# Shaping a nanobody against ribosomal protein uS15

The starting design is a 119-residue nanobody that sits mainly against the helices of uS15, a small ribosomal subunit protein from Escherichia coli.

Target sequence: MSLSTEATAKIVSEFGRDANDTGSTEVQVALLTAQINHLQGHFAEHKKDHHSRRGLLRMVSQRRKLLDYLKRKDVARYTQLIERLGLRR

Starting nanobody: EVQLVESGGGLVQPGRSLTLSCAASGFTSEFATDGWYRQAPGKQRELVAAIDFGGTYYADSVKGRFTISRDNAKNSIYLQMNSLRPEDTALYYCARSFVGLDGGPESYWGQGTQVTVSS

The two are predicted to dock like this:
């Protein structure tokens, strides 16, 4: 279920930061978002897979925890990230 | 909010090619999953091809003949259909989906463009 090496490198390049751990937070959220949307799109074709559905829900929960952390540290970065990923309506 | 409009359908002879286009408006993200689906008369709608951040995916019946692509700068999704067969006759839909912040799936669909493959 992992992203390709090229896709991962693109995310690190586009979302990575140098200053401290907050850069790795954005990268982790972006990686999870790509993985989540990939799984959701493919579950519509494989409607019986409850194991993969539980994996999807765990990734959504992990992403929420990272986003809550980022929001506490820097709300402007949180807001920009969720807009950039299409997570805000 | 997301609106999708398909175009490029028509009547073509078997063995010919056709390119479908889908113009999207509203939110765009390379993280969304975009796809082409089709529904023939009397049959269930089926996935033809999908594209997401991780790559492209195809139904077995179209592998090697159809190619999905997208241009995020133009907010457009494409389906190149080669070596068309009468069984490819269907109403073709473009769709965009993503999972929101709270984990809820969201899907948006176009109205469809008809492809008819007949002598």
């Amino acid at each position: 279920m992992s992203l390709s090496t090229e896709a991962t490198a693109k995310i690190v390049s586009e979302f990575g930061r140098d200053a401290n751990d907050t850069g790795s937070t954005e990268v982790q959220v972006a990686l999870l978002t790509a993985q989540i949307n990939h799984l959701q799109g493919h579950f519509a074709e494989h409607k019986k897979d409850h194991h993969s559905r539980r994996g999807l829900l765990r990734m959504v929960s992990q992403r929420r925890k990272l986003l809550d952390y980022l929001k506490r540290k820097d709300v402007a970065r949180y807001t920009q990230l969720i807009e950039r990923l299409g997570l805000r309506r | 909010e997301v609106q999708l409009v398909e175009s490029g359908g028509g009547l073509v002879q078997p063995g010919r090619s056709l390119t479908l286009s889908c113009a999207a408006s509203g939110f765009t993200s390379e993280f969304a999953t975009d796809g082409w689906y089709r529904q023939a008369p009397g049959k269930q709608r089926e996935l033809v091809a999908a594209i997401d951040f991780g790559g492209t995916y195809y139904a077995d019946s179209v592998k090697g003949r159809f190619t999905i692509s997208r241009d995020n700068a133009k907010n457009s999704i494409y389906l190149q259909m080669n070596s068309l067969r009468p069984e490819d006759t269907a109403l073709y839909y473009c769709a965009r989906s993503f999972v929101g912040l709270d984990g809820g799936p969201e899907s948006y669909w176009g109205q469809g463009t008809q492809v008819t493959v007949s002598s």

Numbering is sequential along each chain rather than by an antibody scheme. Of the binding loops, CDR1 sets Phe31 into a hydrophobic patch, CDR2 lays Phe53 beside it, and CDR3 reaches from target Gln40 to the terminal Arg89.

All structures and binding outcomes here are computed, not measured. Each candidate carries mutations to the incumbent, the best nanobody so far, and is compared with it.

## Around the three loops

Candidate 1. Binder Asp102 forms a salt bridge with target Arg64. Would Asp102Pro be preferred over the incumbent?

Result: No, the incumbent is predicted to bind far better. The variant cannot be placed reliably, so its contacts are unknown. Proline removes the charge and restricts the backbone, and either might unsettle CDR3.

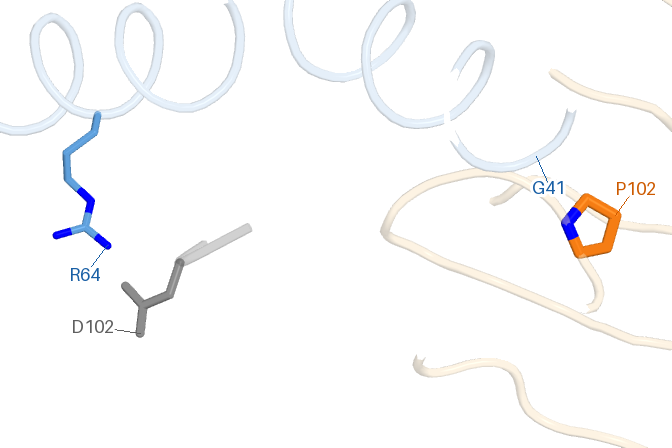
Asp102Pro is overlaid on the earlier pose near target Gly41 and Arg64, with the old side chain gray, the new orange and target residues blue. Here and below, any dashes link polar atoms that lie close in one sampled model; the description keeps to bonds found in a majority of the models.

Candidate 2. Gly54 in CDR2 has no consistent target contact. Is Gly54Pro worth pursuing?

Result: Not for binding, which is predicted to be about unchanged. Proline meets target Leu3 and His38, but contacts lost elsewhere may cancel the gain.

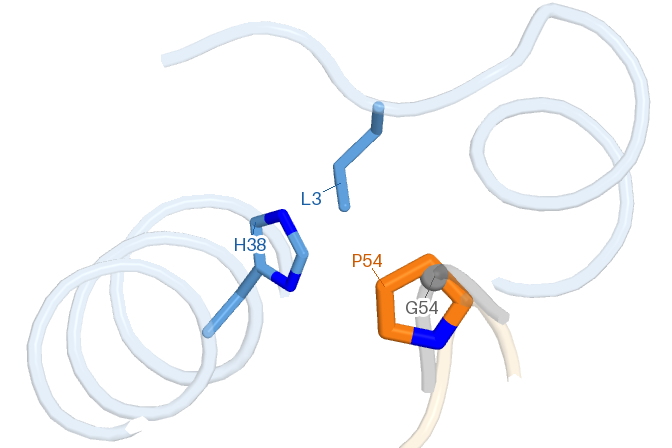
Gly54Pro is shown with target Leu3 and His38.

Candidate 3. Binder Phe31 nestles among target Ile11, Phe15, Ala30, Thr33, Ala34 and Leu85, while binder Gly104 has no regular partner. With Phe31Leu and Gly104Ser, how would affinity compare?

Result: Predicted affinity is comparable. Leucine keeps those neighbours and the backbone hydrogen bond to target Asn37, and serine stays free. The patch appears to accept an aliphatic side chain too.

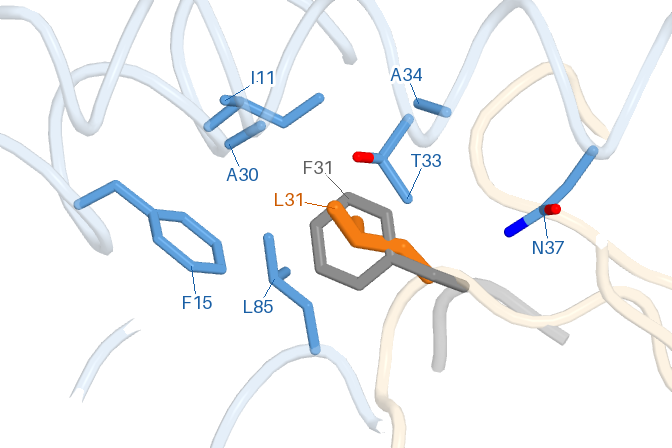
Phe31Leu is shown with target residues including Ile11, Phe15 and Leu85.

Candidate 4. Binder Tyr57 rests against target His38 and His42. Would Tyr57Asn make a stronger or weaker binder?

Result: Neither, in the prediction. Asparagine gives up both contacts, which suggests they contribute little.

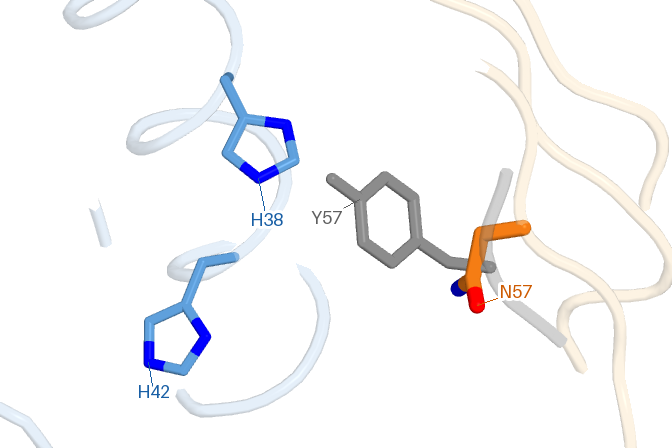
Tyr57Asn is shown with target His38 and His42.

Candidate 5. Binder Phe53 covers target Ala7, Lys10, Ile11 and Ala34, while binder Phe98 grazes target Asn37 and Arg89. Would Phe53Gln with Phe98Asn help or hurt?

Result: The pair hurts predicted binding. Glutamine keeps only target Ala34, and asparagine hydrogen-bonds to the backbone of target Gly86. Lost nonpolar packing is a plausible cause, though the two effects cannot be separated.

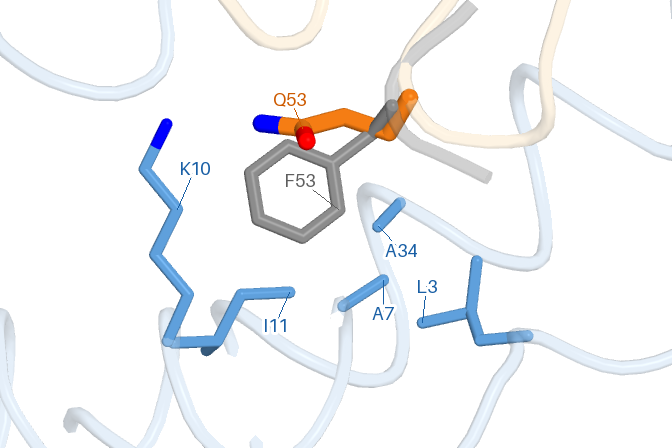
Phe53Gln is shown with target Leu3, Ala7, Lys10, Ile11 and Ala34.

Candidate 6. Binder Glu30 lies near the similarly charged target Glu14, and binder Glu106 forms a salt bridge with target Arg89. Would Glu30Arg with Glu106Asp be preferred over the incumbent?

Result: Yes, it is predicted to bind better, and both mutations carry forward. Arginine pairs with target Glu14, despite the nearby positive Lys10, while aspartate loses the bridge and only brushes target Gln40. Turning repulsion into attraction may explain the gain, but neither mutation is tested alone.

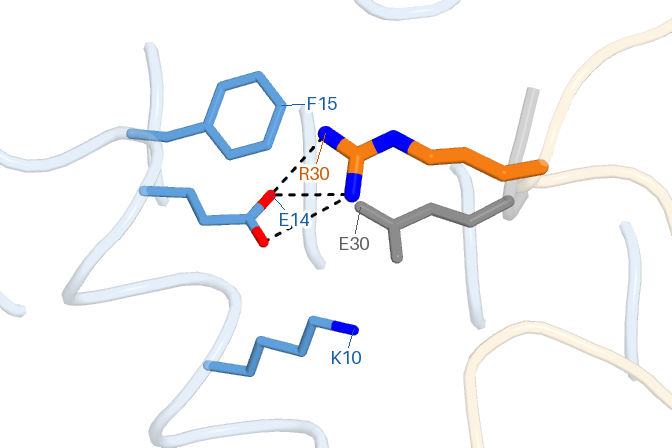
Glu30Arg is shown with target Lys10, Glu14 and Phe15.

## Along the target helix bearing Asn37

Candidate 7. Binder Phe98 now lies against target Asn37, Gly86 and Leu87. Is Phe98Leu worth pursuing?

Result: No, it is predicted to bind worse. Leucine retains only a faint contact with target Asn37. It probably lacks the ring's reach between the helix and the target's tail.

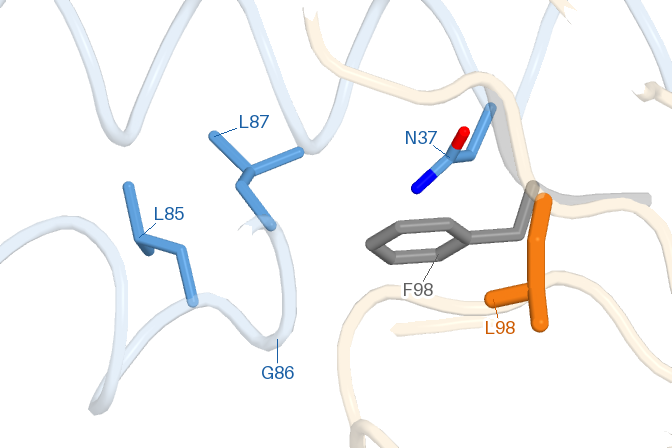
Phe98Leu is shown with target Asn37, Leu85, Gly86 and Leu87.

Candidate 8. Binder Thr33 hydrogen-bonds to the target backbone at Asn37 and His38, and touches His38 and Gly41. Imagine Thr33Ser alone: how would affinity compare?

Result: Modelled affinity is roughly unchanged. Serine rests on target Asn37 without those hydrogen bonds, so they seem dispensable or are offset by new packing elsewhere.

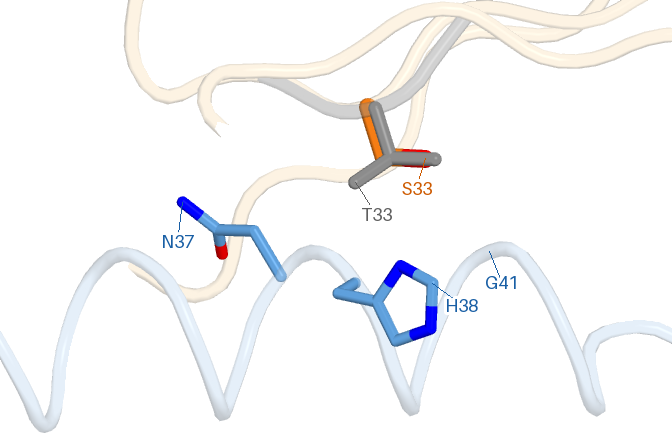
Thr33Ser is shown with target Asn37, His38 and Gly41.

Candidate 9. Binder Ser107 hydrogen-bonds to target Gln40. Would Ser107Glu give a stronger or weaker binder?

Result: Neither; computed binding is comparable. Glutamate exchanges that bond for a salt bridge with target Lys47, apparently an even trade once other contacts adjust.

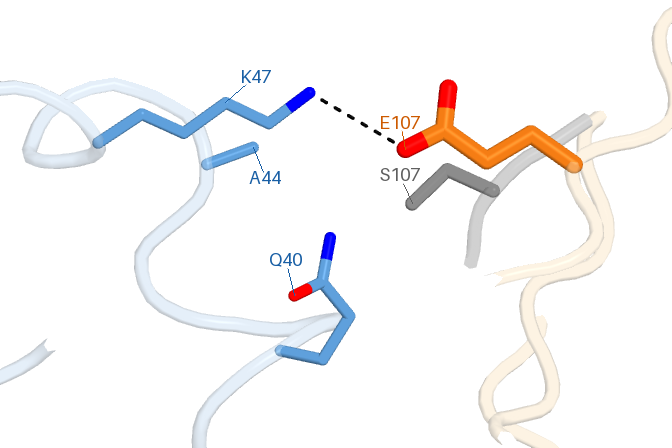
Ser107Glu is shown with target Gln40, Ala44 and Lys47.

Candidate 10. Binder Arg30 pairs with target Glu14, and binder Phe98 spans target Asn37, Gly86 and Leu87. Would Arg30Ile with Phe98Gln help or hurt?

Result: They hurt predicted binding badly. Isoleucine merely skims target Lys10 and Glu14, while glutamine hydrogen-bonds to the target backbone at Leu85 and Gly86. Those bonds probably cannot repay the combined loss of a salt bridge and aromatic packing.

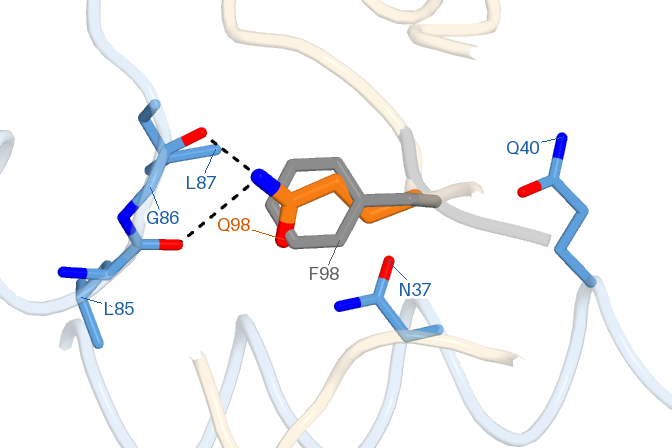
Phe98Gln is shown with target Asn37, Gln40, Leu85, Gly86 and Leu87.

Candidate 11. Binder Thr33 bonds to the target backbone at Asn37 and His38. Would Thr33Ile be preferred for engaging the target?

Result: No, the incumbent is predicted to bind far better. Isoleucine contacts target Asn37 and Gln40, and binder Phe31 loses its backbone hydrogen bond to that asparagine. A larger, nonpolar group seems to fit poorly against this polar stretch.

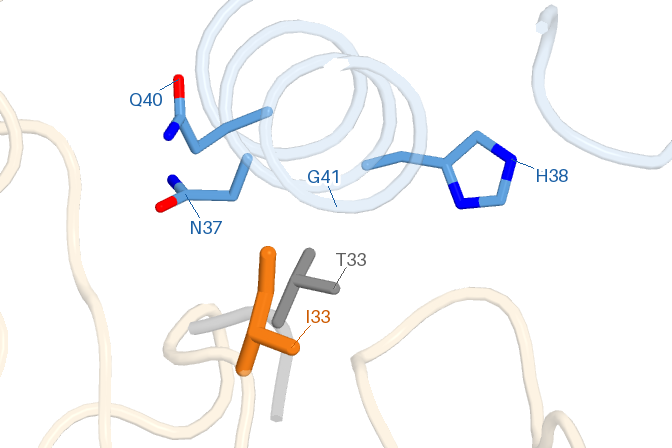
Thr33Ile is shown with target Asn37, His38, Gln40 and Gly41.

Candidate 12. The same binder threonine also leans on target His38 and Gly41. Is Thr33Asn worth pursuing?

Result: Yes, predicted binding improves, and Asn33 joins the incumbent. It fits against target Asn37, His38 and Gly41 without threonine's hydrogen bonds. A compact, neutral amide may suit the site, though the contacts do not clearly explain the gain.

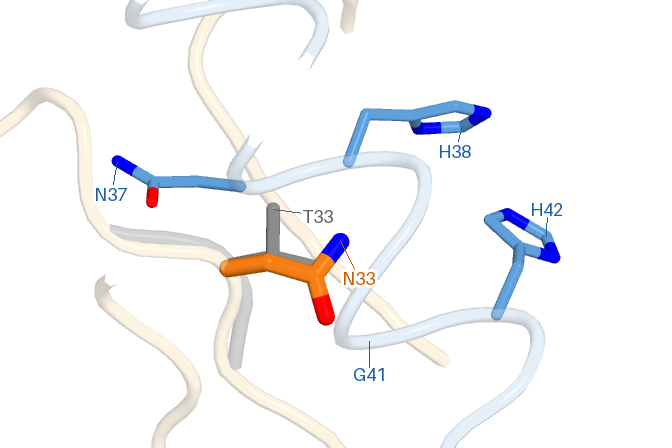
Thr33Asn is shown with target Asn37, His38, Gly41 and His42.

## The target's two ends and the surface between

Candidate 13. Binder Gly54 now lightly touches target Leu3, Ser4 and Ala7. With only Gly54Asp changed, how would affinity compare?

Result: Predicted affinity is lower, although aspartate meets target Leu3 and hydrogen-bonds to Ser4. Binder Asn33 and Tyr37 lose contacts. Since proline was tolerated here, the cost may come from partly burying a charge rather than from losing flexibility.

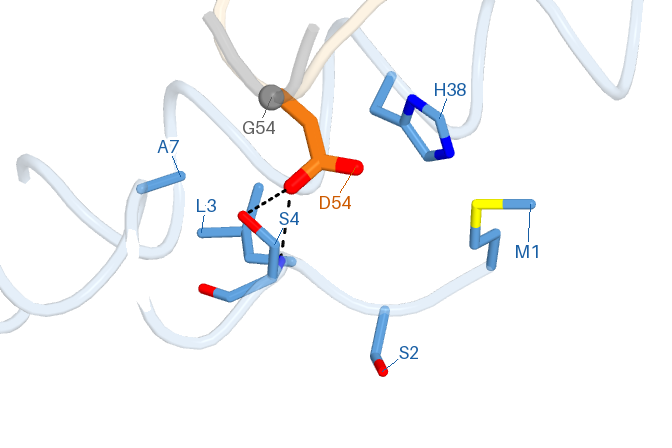
Gly54Asp is shown with target residues including Leu3, Ser4 and Ala7.

Candidate 14. Ser97 in CDR3 sits against target Gln40. Would Ser97His make a stronger or weaker binder?

Result: Stronger, by prediction, and His97 carries forward. It touches target Gly41 as well as Gln40, and binder Asp106 also settles against that glutamine. The ring probably fills space that serine leaves open.

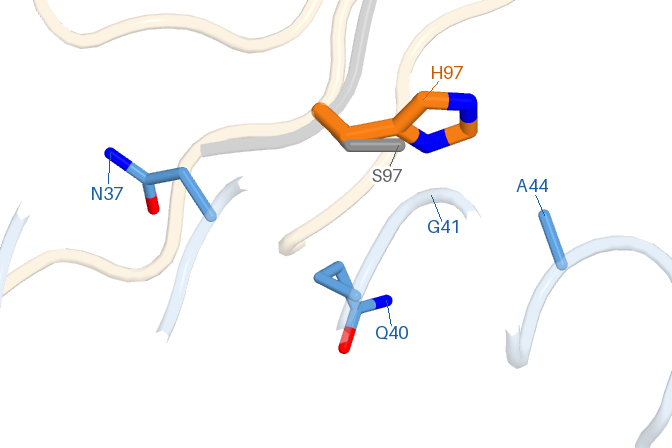
Ser97His is shown with target Asn37, Gln40, Gly41 and Ala44.

Candidate 15. Binder Asn33 contacts target Asn37 and His38, while binder Pro105 grazes target Arg89. Would Asn33Tyr with Pro105Thr help or hurt?

Result: They hurt the modelled interaction. Tyrosine lies on target Gly41 and threonine on target Gln40, while binder His97 loses both partners. Crowding is plausible, but either mutation could be responsible.

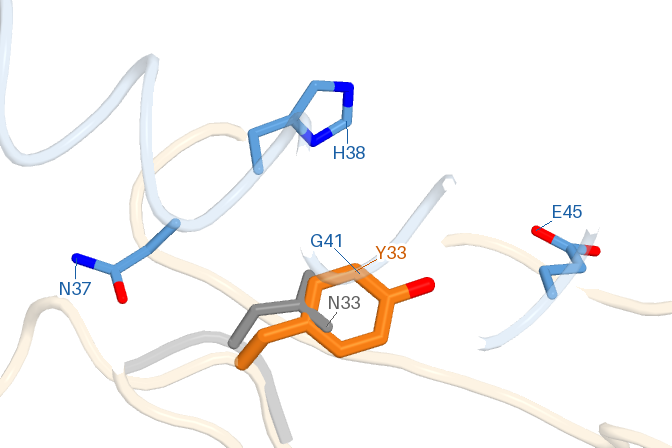
Asn33Tyr is shown with target Asn37, His38, Gly41 and Glu45.

Candidate 16. Binder Tyr108 hydrogen-bonds to target Arg89. Would Tyr108Phe be preferred over the incumbent?

Result: No; neither is predicted to bind better. Without the hydroxyl, the residue has no lasting target contact, so that bond seems to add little.

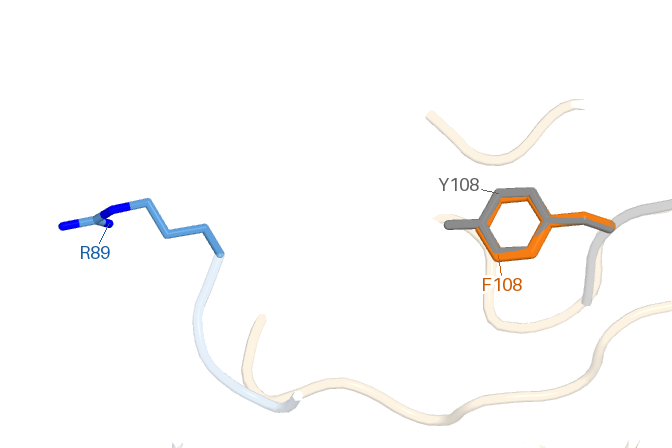
Tyr108Phe is shown with target Arg89.

Candidate 17. The backbone of binder Gly100 hydrogen-bonds to target Arg63. Is Gly100His worth pursuing?

Result: Not for binding, which is expected to stay similar. Histidine instead lies against target Arg89 and hydrogen-bonds to it, while binder Leu101 gains contacts with target Leu67 and Leu87. The loop appears to find an equivalent grip.

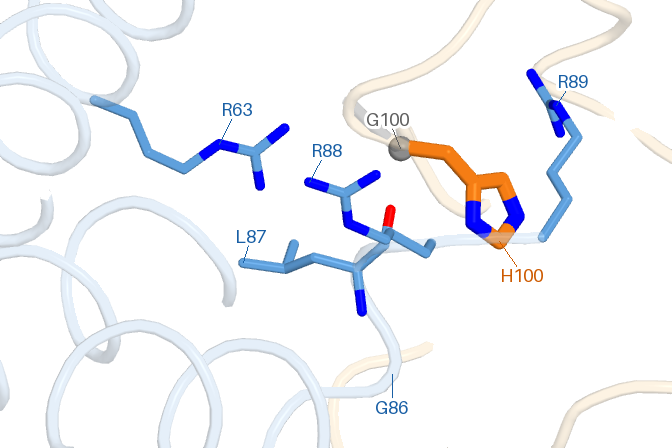
Gly100His is shown with target residues including Arg63, Leu87 and Arg89.

Candidate 18. Binder Asn33 touches target Asn37 and His38. Binder Phe98 covers target Asn37, Gly86 and Leu87, and its backbone bonds to target Arg89. With Asn33Asp and Phe98Ser, how would affinity compare?

Result: Predicted affinity is far lower. The nanobody shifts, aspartate hydrogen-bonds to the backbone of target Gly41, and serine scarcely reaches target Asn37. Losing the ring and adding a charge may both contribute.

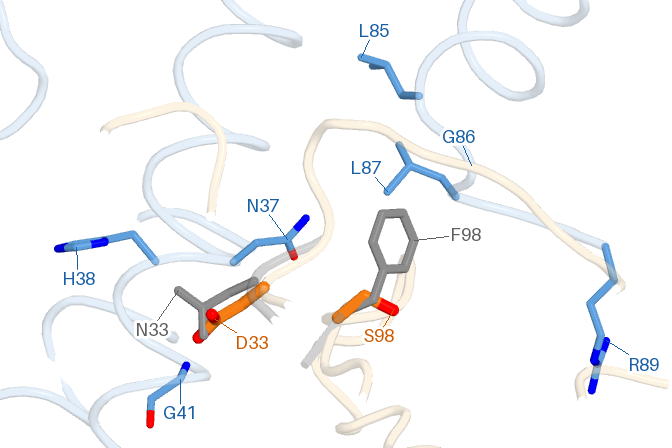
Asn33Asp and Phe98Ser are shown with target residues including Asn37, His38, Gly41 and Leu87.

## The whole interface

The best design is candidate 14, which carries Glu30Arg, Thr33Asn, Ser97His and Glu106Asp. It is predicted to bind far better than the start, with a confidently modelled interface.

Final nanobody: EVQLVESGGGLVQPGRSLTLSCAASGFTSRFANDGWYRQAPGKQRELVAAIDFGGTYYADSVKGRFTISRDNAKNSIYLQMNSLRPEDTALYYCARHFVGLDGGPDSYWGQGTQVTVSS

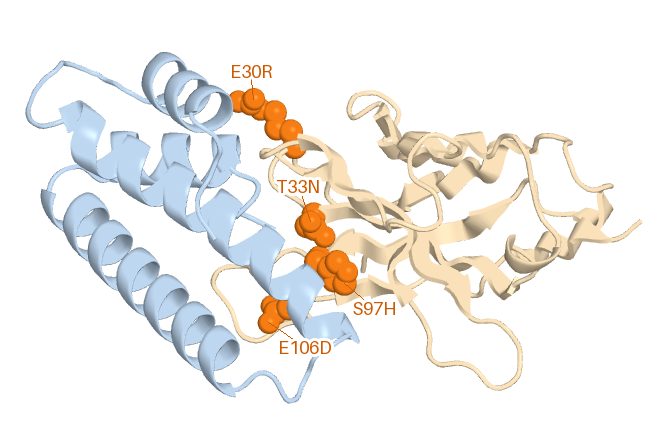
The final complex shows the target in pale blue, the binder in pale orange and the mutated side chains as orange spheres.

The predictions favor hydrophobic anchors around a closely fitted polar centre. Binder position 31 accepts phenylalanine or leucine, whereas 98 prefers phenylalanine, spanning target Asn37 and the tail. Binder Phe53 also looks worth keeping, although it is never changed alone.

Against target Asn37 to Gly41, the favored binder residues are histidine at 97 and a compact, neutral, polar side chain at 33, with asparagine the best tried. Binder Arg30 opposite target Glu14 is favored in combination with binder Asp106. Binder positions 57, 100, 107 and 108 tolerate the replacements tried.

The predictions argue against proline at 102, aspartate at 54, bulky nonpolar groups at 33 and removal of the ring at 98, even where a replacement brings new hydrogen bonds.